# Mutating a nanobody against a proteic killer suppression protein

Our target is the proteic killer suppression protein from Pseudoxanthomonas winnipegensis.

Target sequence: MHITFADAQVRDLCEKSRAAKRHLGDDAAAILHSRLSDLSVAEGIEELPFVISMSGPEKGTIALQDGWLIECTFSSGEPGKPVKGVKIDRIRLHE

Starting nanobody, numbered sequentially like the target: QVQLVESGGGLVQPGRSLRLSCAASGYSYSINLMAWYRQAPGKQRELVASILRNGSTDYADSVKGRFTISRDNGKNTVYLQMNSLKPEDTAVYYCNVNNGWYWGQGTQVTVSS

Structure prediction before any mutation:
């Protein structure tokens, strides 16, 4: 699926390894980029090899390490349908 | 339309076994993560076991060593072999394919003397 970003700060964390490591630490940064790679090649949510906590038909949360989370919005909410895109909304500590 | 159909539940005595099945259909792409959850009366739904397409598994501590998750990728079907059943395993069991807003009806497992 195609990946977009809510703002330039989120994009930098997702695209620049040094920025991600500085902000998240090495372990969470590695998992962030692994999750993004899996998202980029998947056609649908059910194809993903990791748990997504869905809070509605489009809103999802992906756990990283050390309490970090990805918040994201999928372009499609229909189960079993291909998902064209996902927007990365925030990368944050839970709570 | 996608469909999740759980089966194999029943009433059994403690120490006996049951095997649950769940068939997933209507998906136009490969399903990767398949899982079993359960919900007992008055409790929250909890993850029991999960399995990836590559065969990698994970289990809740309460069932480790007693339950075995397996799958048939050709049929998009996941199984739960439940051995040494205890009264605390009594619940409705649901399968899920990594989409927490779409659930089937589940299958009841009751373990009682």
């Amino acid at each position: 699926m195609h990946i977009t970003f809510a703002d330039a700060q989120v994009r930098d964390l997702c695209e620049k390894s040094r920025a991600a490591k500085r902000h998240l630490g090495d372990d969470a940064a590695a998992i962030l980029h692994s999750r993004l790679s899996d998202l980029s090649v998947a056609e649908g949510i059910e194809e993903l090899p990791f748990v997504i906590s869905m809070s509605g038909p489009e809103k999802g949360t992906i756990a990283l390490q050390d309490g970090w989370l990805i918040e994201c919005t999928f372009s499609s909410g229909e189960p079993g349908k291909p998902v064209k895109g996902v927007k990365i909304d925030r990368i944050r500590l839970h709570e | 339309q996608v469909q999740l159909v759980e089966s194999g539940g029943g009433l059994v005595q403690p120490g006996r076994s049951l095997r649950l099945s769940c068939a997933a259909s209507g998906y136009s792409y490969s399903i990767n993560l398949m899982a079993w959850y359960r919900q007992a009366p008055g409790k929250q739904r909890e993850l029991v076991a999960s399995i990836l397409r590559n065969g990698s598994t994970d289990y809740a501590d309460s069932v480790k060593g007693r339950f075995t998750i397996s799958r048939d990728n050709g049929k998009n079907t996941v199984y739960l072999q439940m051995n040494s059943l205890k009264p605390e395993d009594t619940a409705v069991y649901y399968c899920n394919v990594n989409n927490g807003w779409y659930w089937g009806q589940g299958t009841q497992v009751t373990v009682s003397s």

Every structure and outcome here is computed rather than measured, with each effect judged by comparing how the predicted interfaces score.

## N98G and G100I

We begin with N98G and G100I in the binder's CDR3, which together are predicted to strengthen binding. Asn98 donates or accepts hydrogen bonds at the backbone of target Phe50 and Ile52, whereas Gly98 only grazes Ile45 and Glu46. The binder's Asn99 leaves target Glu46 and takes over that backbone bonding. Meanwhile, Gly100 hardly reaches target Met54, but Ile100 rests against Pro79, a natural nonpolar pairing. We cannot divide the credit, and both mutations go forward in our incumbent, the best design so far.

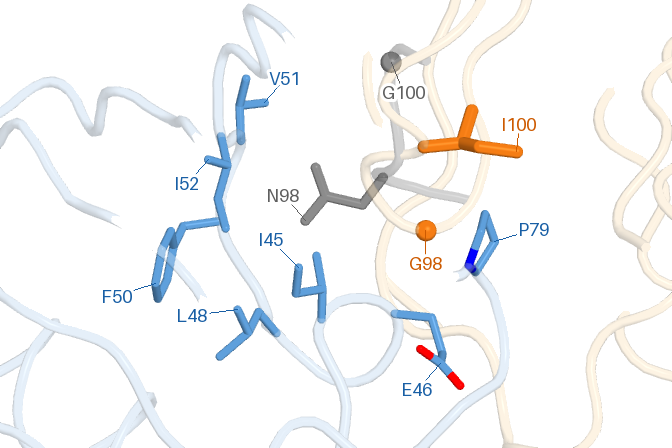
N98G and G100I near target Ile45, Glu46, Phe50, Ile52 and Pro79, with old side chains gray, new ones orange and target residues blue. These views use one predicted model apiece and draw its polar contacts as dashes; the text counts only contacts that most of the models share.

## L52D and Y102L

Next come L52D in CDR2 and Y102L in CDR3, and the result is a far poorer predicted binder. In the incumbent, binder Leu52 lies against target Pro49, and binder Tyr102 against Pro79. The variant has no reliable pose. Putting a charge beside one proline or removing a ring from the other could each be costly.

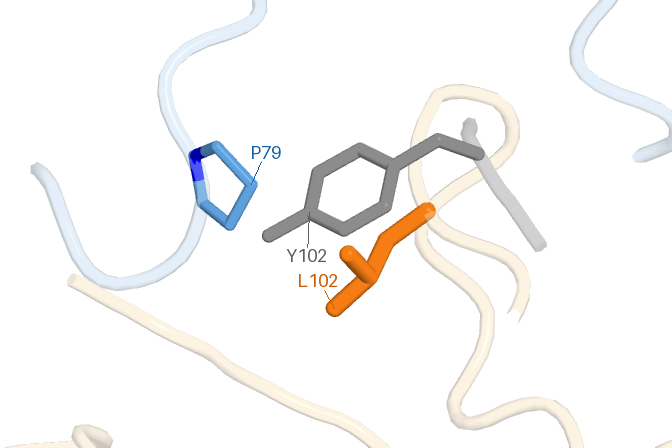
Y102L beside target Pro79, with the variant overlaid on the incumbent's pose.

## Y29F and G98R

Pairing Y29F in CDR1 with G98R is predicted to weaken binding severely. Binder Tyr29 spreads over target Glu46, Gly80, Lys81 and Pro82, while Gly98 sits near Ile45 and Glu46. No convincing complex emerges. A long arginine seems more disruptive than a missing hydroxyl, but this step cannot separate them.

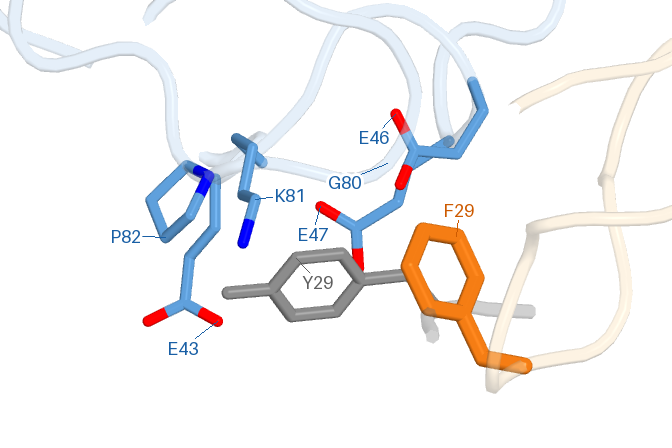
Y29F near target Glu46, Gly80, Lys81 and Pro82, superimposed on the incumbent's pose.

## Y102D

On its own, Y102D is far inferior by the score. The binder trades the ring that meets target Pro79 for a short carboxylate, and its placement becomes uncertain. Proline sits well against aromatic faces, and aspartate presumably offers no substitute.

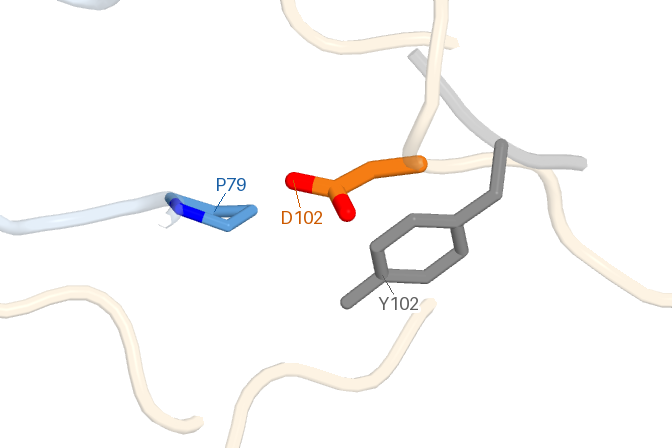
Y102D and target Pro79, with the variant placed in the incumbent's pose.

## Y29F

Now we take Y29F alone, and predicted binding is essentially unchanged. Like tyrosine, binder Phe29 touches target Glu46, Gly80 and Lys81, but it exchanges Pro82 for Gly44 and Glu47. Binder Asn99 shifts from target Val51 and Ile52 to hydrogen bonds with Glu46 and the Gly77 backbone. We keep the incumbent, and G98R becomes the likelier cause of the earlier pair's loss.

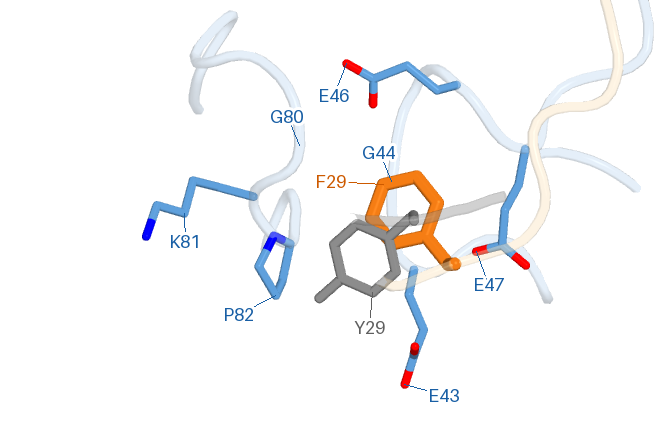
Y29F among target Gly44, Glu46, Glu47, Gly80, Lys81 and Pro82.

## W101L

With W101L in CDR3, we get a much poorer predicted binder. The binder's Trp101 covers target Met54, Gly56 and Pro57. Leucine still reaches Met54 and Pro57 but misses Gly56, and a new contact between binder Asn99 and target Ile45 does not compensate. This loop seems to need a broad, flat side chain, since its glycine leaves backbone exposed for a ring to lie on.

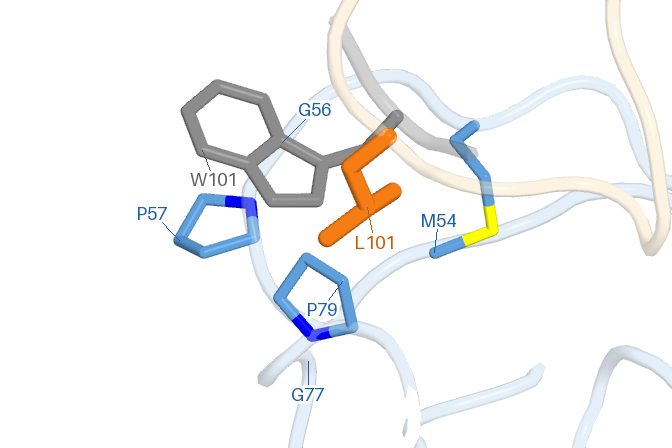
W101L beside target Met54, Gly56 and Pro57.

## G98E and N99R

The combination of G98E and N99R is predicted to weaken binding sharply. It puts two large, charged residues where binder Gly98 skims target Ile45 and Glu46 and binder Asn99 bonds to the Phe50 and Ile52 backbone. Crowding is plausible, but without a trustworthy pose we cannot tell what gives way.

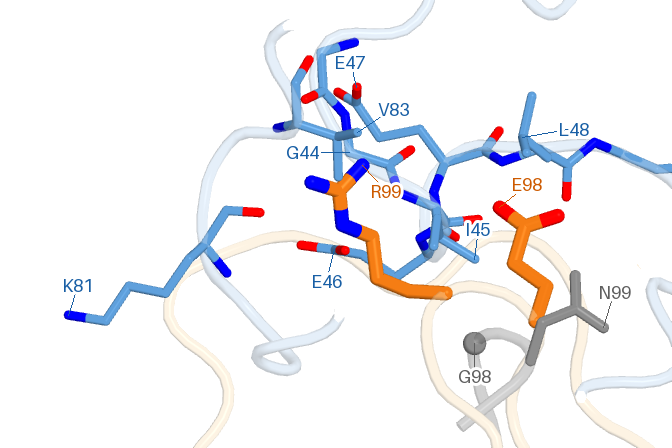
G98E and N99R near target Ile45, Glu46, Glu47 and Leu48, overlaid on the incumbent's pose.

## Y102R

Y102R also comes out far inferior by the score. Binder Tyr102's contact with target Pro79 gives way to an unresolved complex. Both charges have now fared badly here, which suggests that what matters is the tyrosine's ring against the proline.

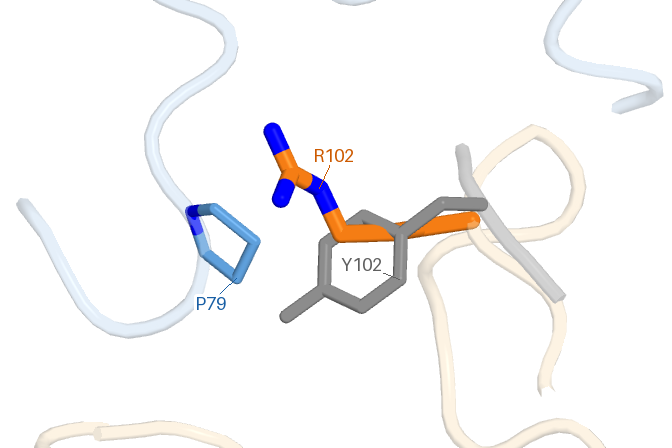
Y102R next to target Pro79, with the variant set onto the incumbent's pose.

## Y27N and N99Y

Changing CDR1 and CDR3 together, Y27N and N99Y make a far poorer predicted binder. The first removes the binder ring that lies on target Glu46 and Gly80. The second swaps a compact amide, bonded to the target's Phe50 and Ile52 backbone, for a bulky ring. Either could explain why no dependable pose is found.

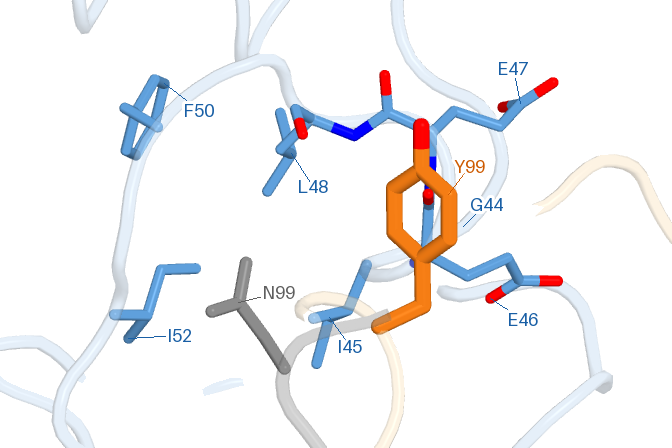
N99Y near target Ile45, Glu46, Phe50 and Ile52, superimposed on the incumbent's pose.

## Y29G

Y29G is predicted to weaken binding, plainly though not drastically. Binder Tyr29's packing on target Glu46, Gly80, Lys81 and Pro82 is replaced by a backbone hydrogen bond to Glu46. Binder Asn99 lets go of target Val51 and Ile52, although Gly98 gains a backbone bond to Ile52, Ile100 reaches Ser53 and Ile31 settles on Glu46. Glycine may make CDR1 too flexible, but that is an inference.

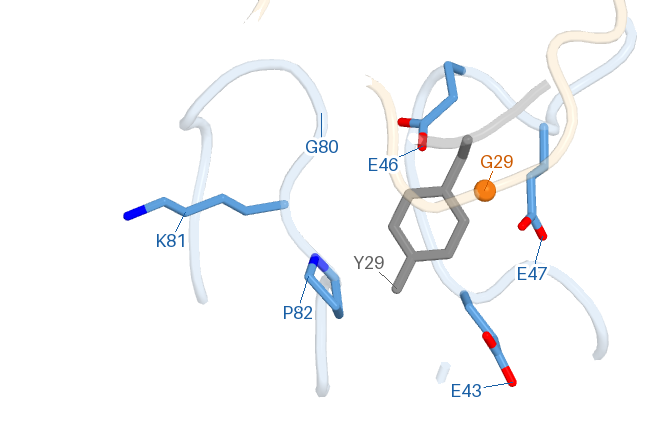
Y29G with target Glu46, Gly80, Lys81 and Pro82.

## I100M

After I100M, the design is level with the incumbent by the score. Binder Ile100 touches target Pro79, whereas methionine lies along Val51, Ile52 and Ser53 and forms a backbone-to-backbone hydrogen bond with Ile52. Apparently either patch can accommodate a nonpolar side chain from this position. Isoleucine stays.

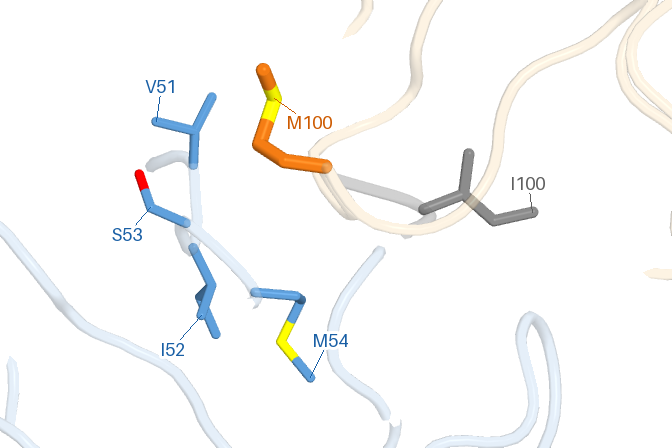
I100M by target Val51, Ile52, Ser53 and Met54, with the old binder overlaid on the new pose.

## G98F

Then we have G98F, a much poorer predicted binder. Gly98 only brushes target Ile45 and Glu46, which might look like a gap to fill. Yet with phenylalanine the binder finds no reliable placement, so there may be little room, or the loop may depend on glycine's backbone freedom.

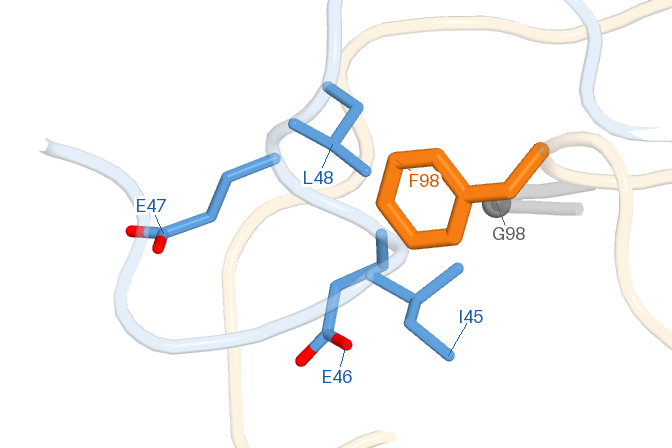
G98F near target Ile45, Glu46, Glu47 and Leu48, placed in the incumbent's pose.

## Y27I

By the score, Y27I is far inferior. Binder Tyr27 spans target Glu46 and Gly80, while isoleucine retains only Glu46. Binder Asn99 also loses its hold on target Val51 and Ile52. The ring probably bridges the target's helix and neighboring loop in a way that a shorter, branched side chain cannot.

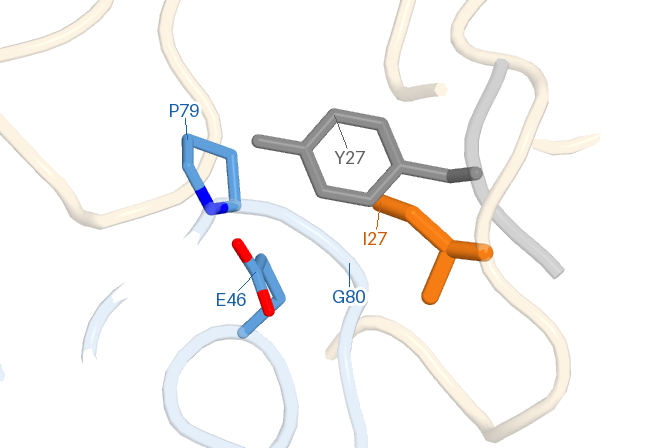
Y27I beside target Glu46, Pro79 and Gly80.

## L52F

In CDR2, L52F is predicted to weaken binding greatly. Binder Leu52 fits against target Pro49, and phenylalanine leaves the binding arrangement in doubt. Both residues are hydrophobic, so size or shape is the likely issue. Evidently a nearby proline does not always call for a ring.

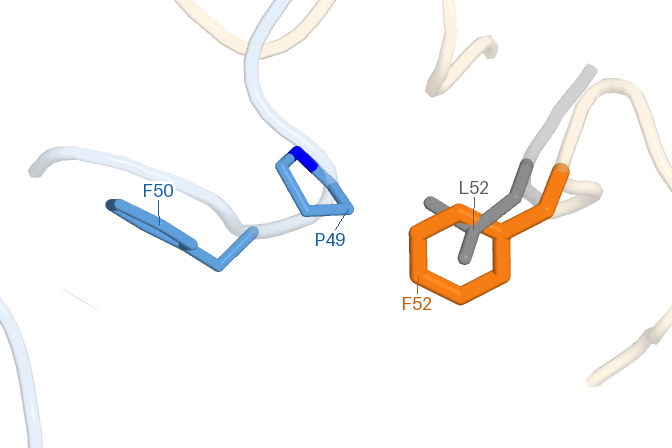
L52F next to target Pro49 and Phe50.

## N32G

N32G, in CDR1, yields a far poorer predicted binder. The binder's Asn32 makes a backbone-to-backbone hydrogen bond with target Glu46, bonds to the backbone of Glu47, and nestles against Glu47, Leu48 and Pro49. With glycine, no credible pose remains. The amide probably anchors the binder where the target's helix runs into a loop.

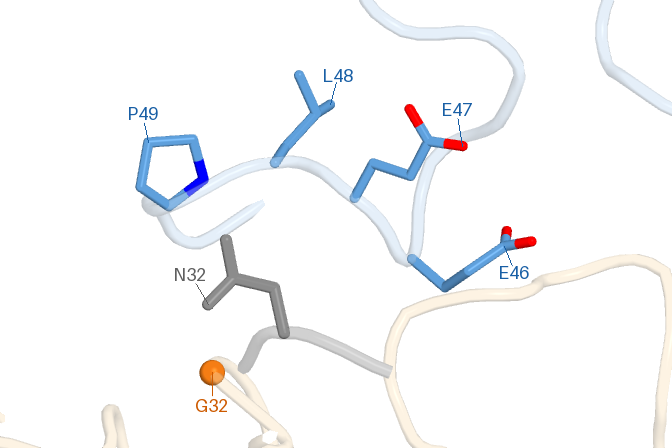
N32G by target Glu46, Glu47, Leu48 and Pro49.

## G98E

Taken singly, G98E is far inferior by the score. Glutamate adds bulk and negative charge where binder Gly98 lightly meets target Ile45 and Glu46, and the pose is again uncertain. Repulsion may contribute, but size is the simpler reading, since neutral phenylalanine fares badly too. This mutation could account for the earlier loss with N99R, whose own effect remains unknown.

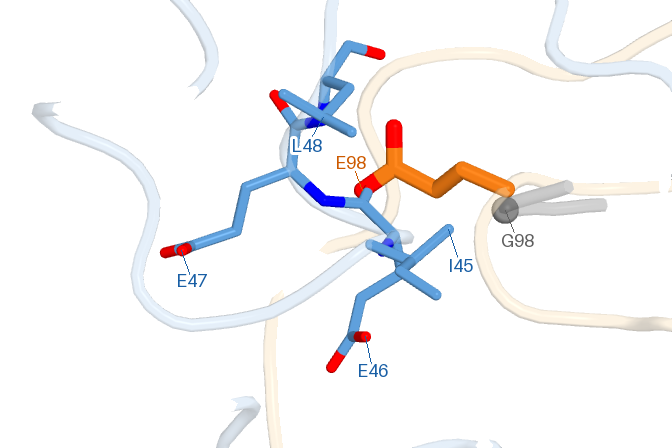
G98E near target Ile45, Glu46, Glu47 and Leu48, overlaid on the incumbent's pose.

## L33Y

For L33Y in CDR1, the prediction is much weaker binding. Binder Leu33 makes a hydrophobic contact with target Val51, and the tyrosine variant cannot be placed with confidence. A larger ring with a polar tip may not fit this nonpolar spot.

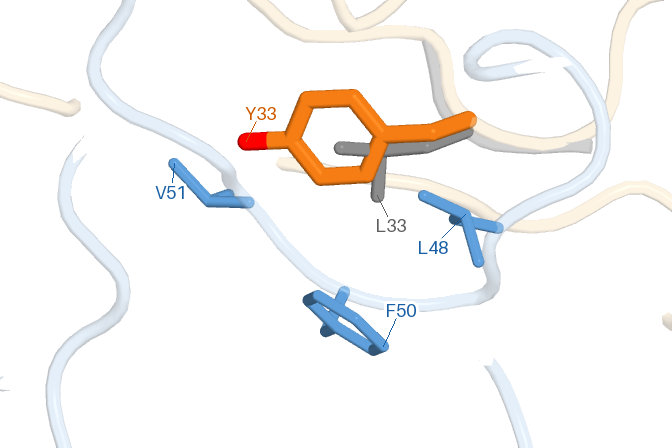
L33Y near target Leu48, Phe50 and Val51, superimposed on the incumbent's pose.

## I31V

I31V, also in CDR1, is predicted to strengthen binding. Binder Ile31 scarcely touches target Glu46, yet the smaller valine packs against it. Binder Trp101 also gains a hydrogen bond to the backbone of target Gly77. Removing one carbon may let the surfaces settle closer, and this design becomes the incumbent.

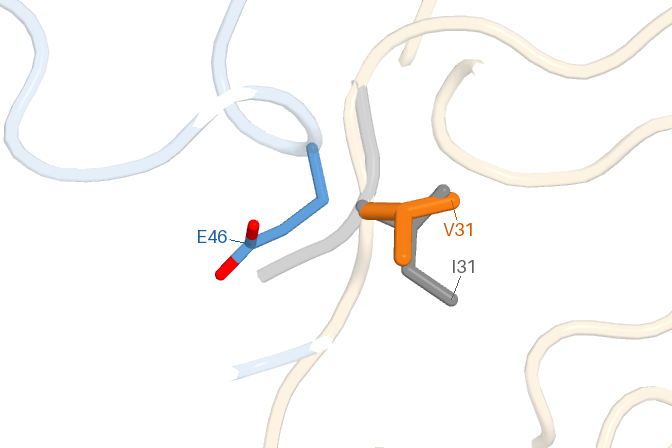
I31V beside target Glu46.

## Y29S

On that background, Y29S is superior by the score, and we carry it forward. Binder Tyr29 lies against target Glu46 and hydrogen bonds to it, whereas serine makes no persistent target contact. The contacts therefore do not explain the gain. Perhaps serine sheds dispensable bulk without glycine's flexibility, although glycine and phenylalanine were tried before Val31 was present.

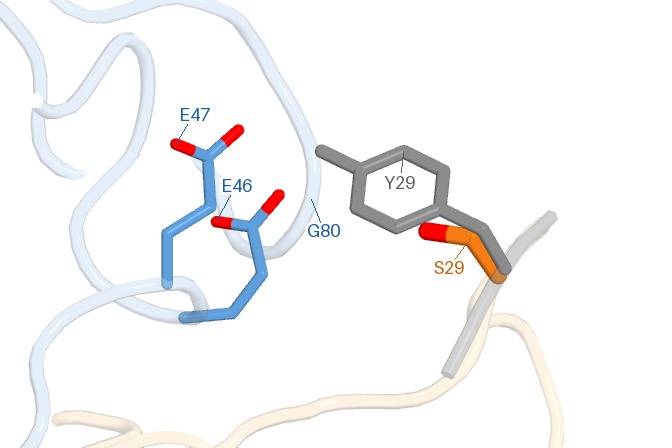
Y29S with target Glu46, Glu47 and Gly80.

## The resulting design

Our best design carries Y29S, I31V, N98G and G100I. It is a far better predicted binder than the starting nanobody, and its interface is modelled with confidence.

Final sequence: QVQLVESGGGLVQPGRSLRLSCAASGYSSSVNLMAWYRQAPGKQRELVASILRNGSTDYADSVKGRFTISRDNGKNTVYLQMNSLKPEDTAVYYCNVGNIWYWGQGTQVTVSS

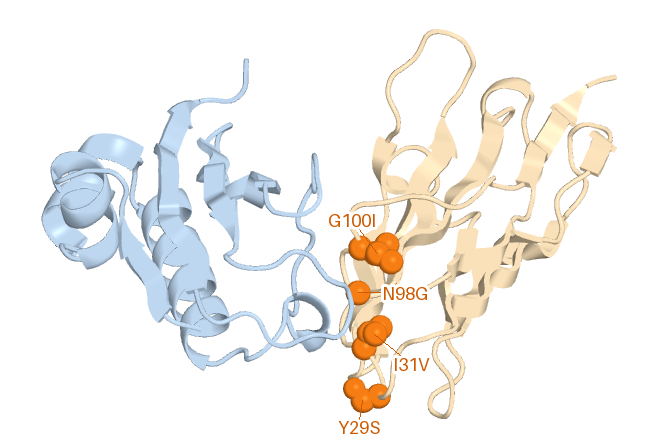
The whole final complex, with the target pale blue, the binder pale orange and side chains that differ from the start as orange spheres.

So what does this target want from a binder? The predictions favor compact polar residues along its exposed backbone. Binder Asn32 bonds to target Glu46 and Glu47, and binder Asn99 to Phe50 and Ile52, although only Asn32 was mutated alone. Between these anchors, the predictions favor moderately sized aliphatic side chains: binder Leu52 on target Pro49, and binder Leu33 on Phe50 and Val51.

On the target's glycine and proline surfaces farther along the chain, they favor aromatic rings. Binder Tyr27 spans target Glu46, Pro79 and Gly80, Trp101 covers Met54, Gly56 and Pro57 while bonding to the Gly77 backbone, and Tyr102 meets Pro79. The binder's framework Val2 and its Ile100 also touch Pro79, with methionine doing about as well at position 100.

Around target Glu46, the predictions favor small binder residues: valine at 31, glycine at 98 alongside Ile100, and serine at 29, which needs no steady contact. They argue against large side chains at binder position 98, rings at 33 and 52, charges at 102, glycine at 29 or 32, and aliphatic replacements for Tyr27 or Trp101.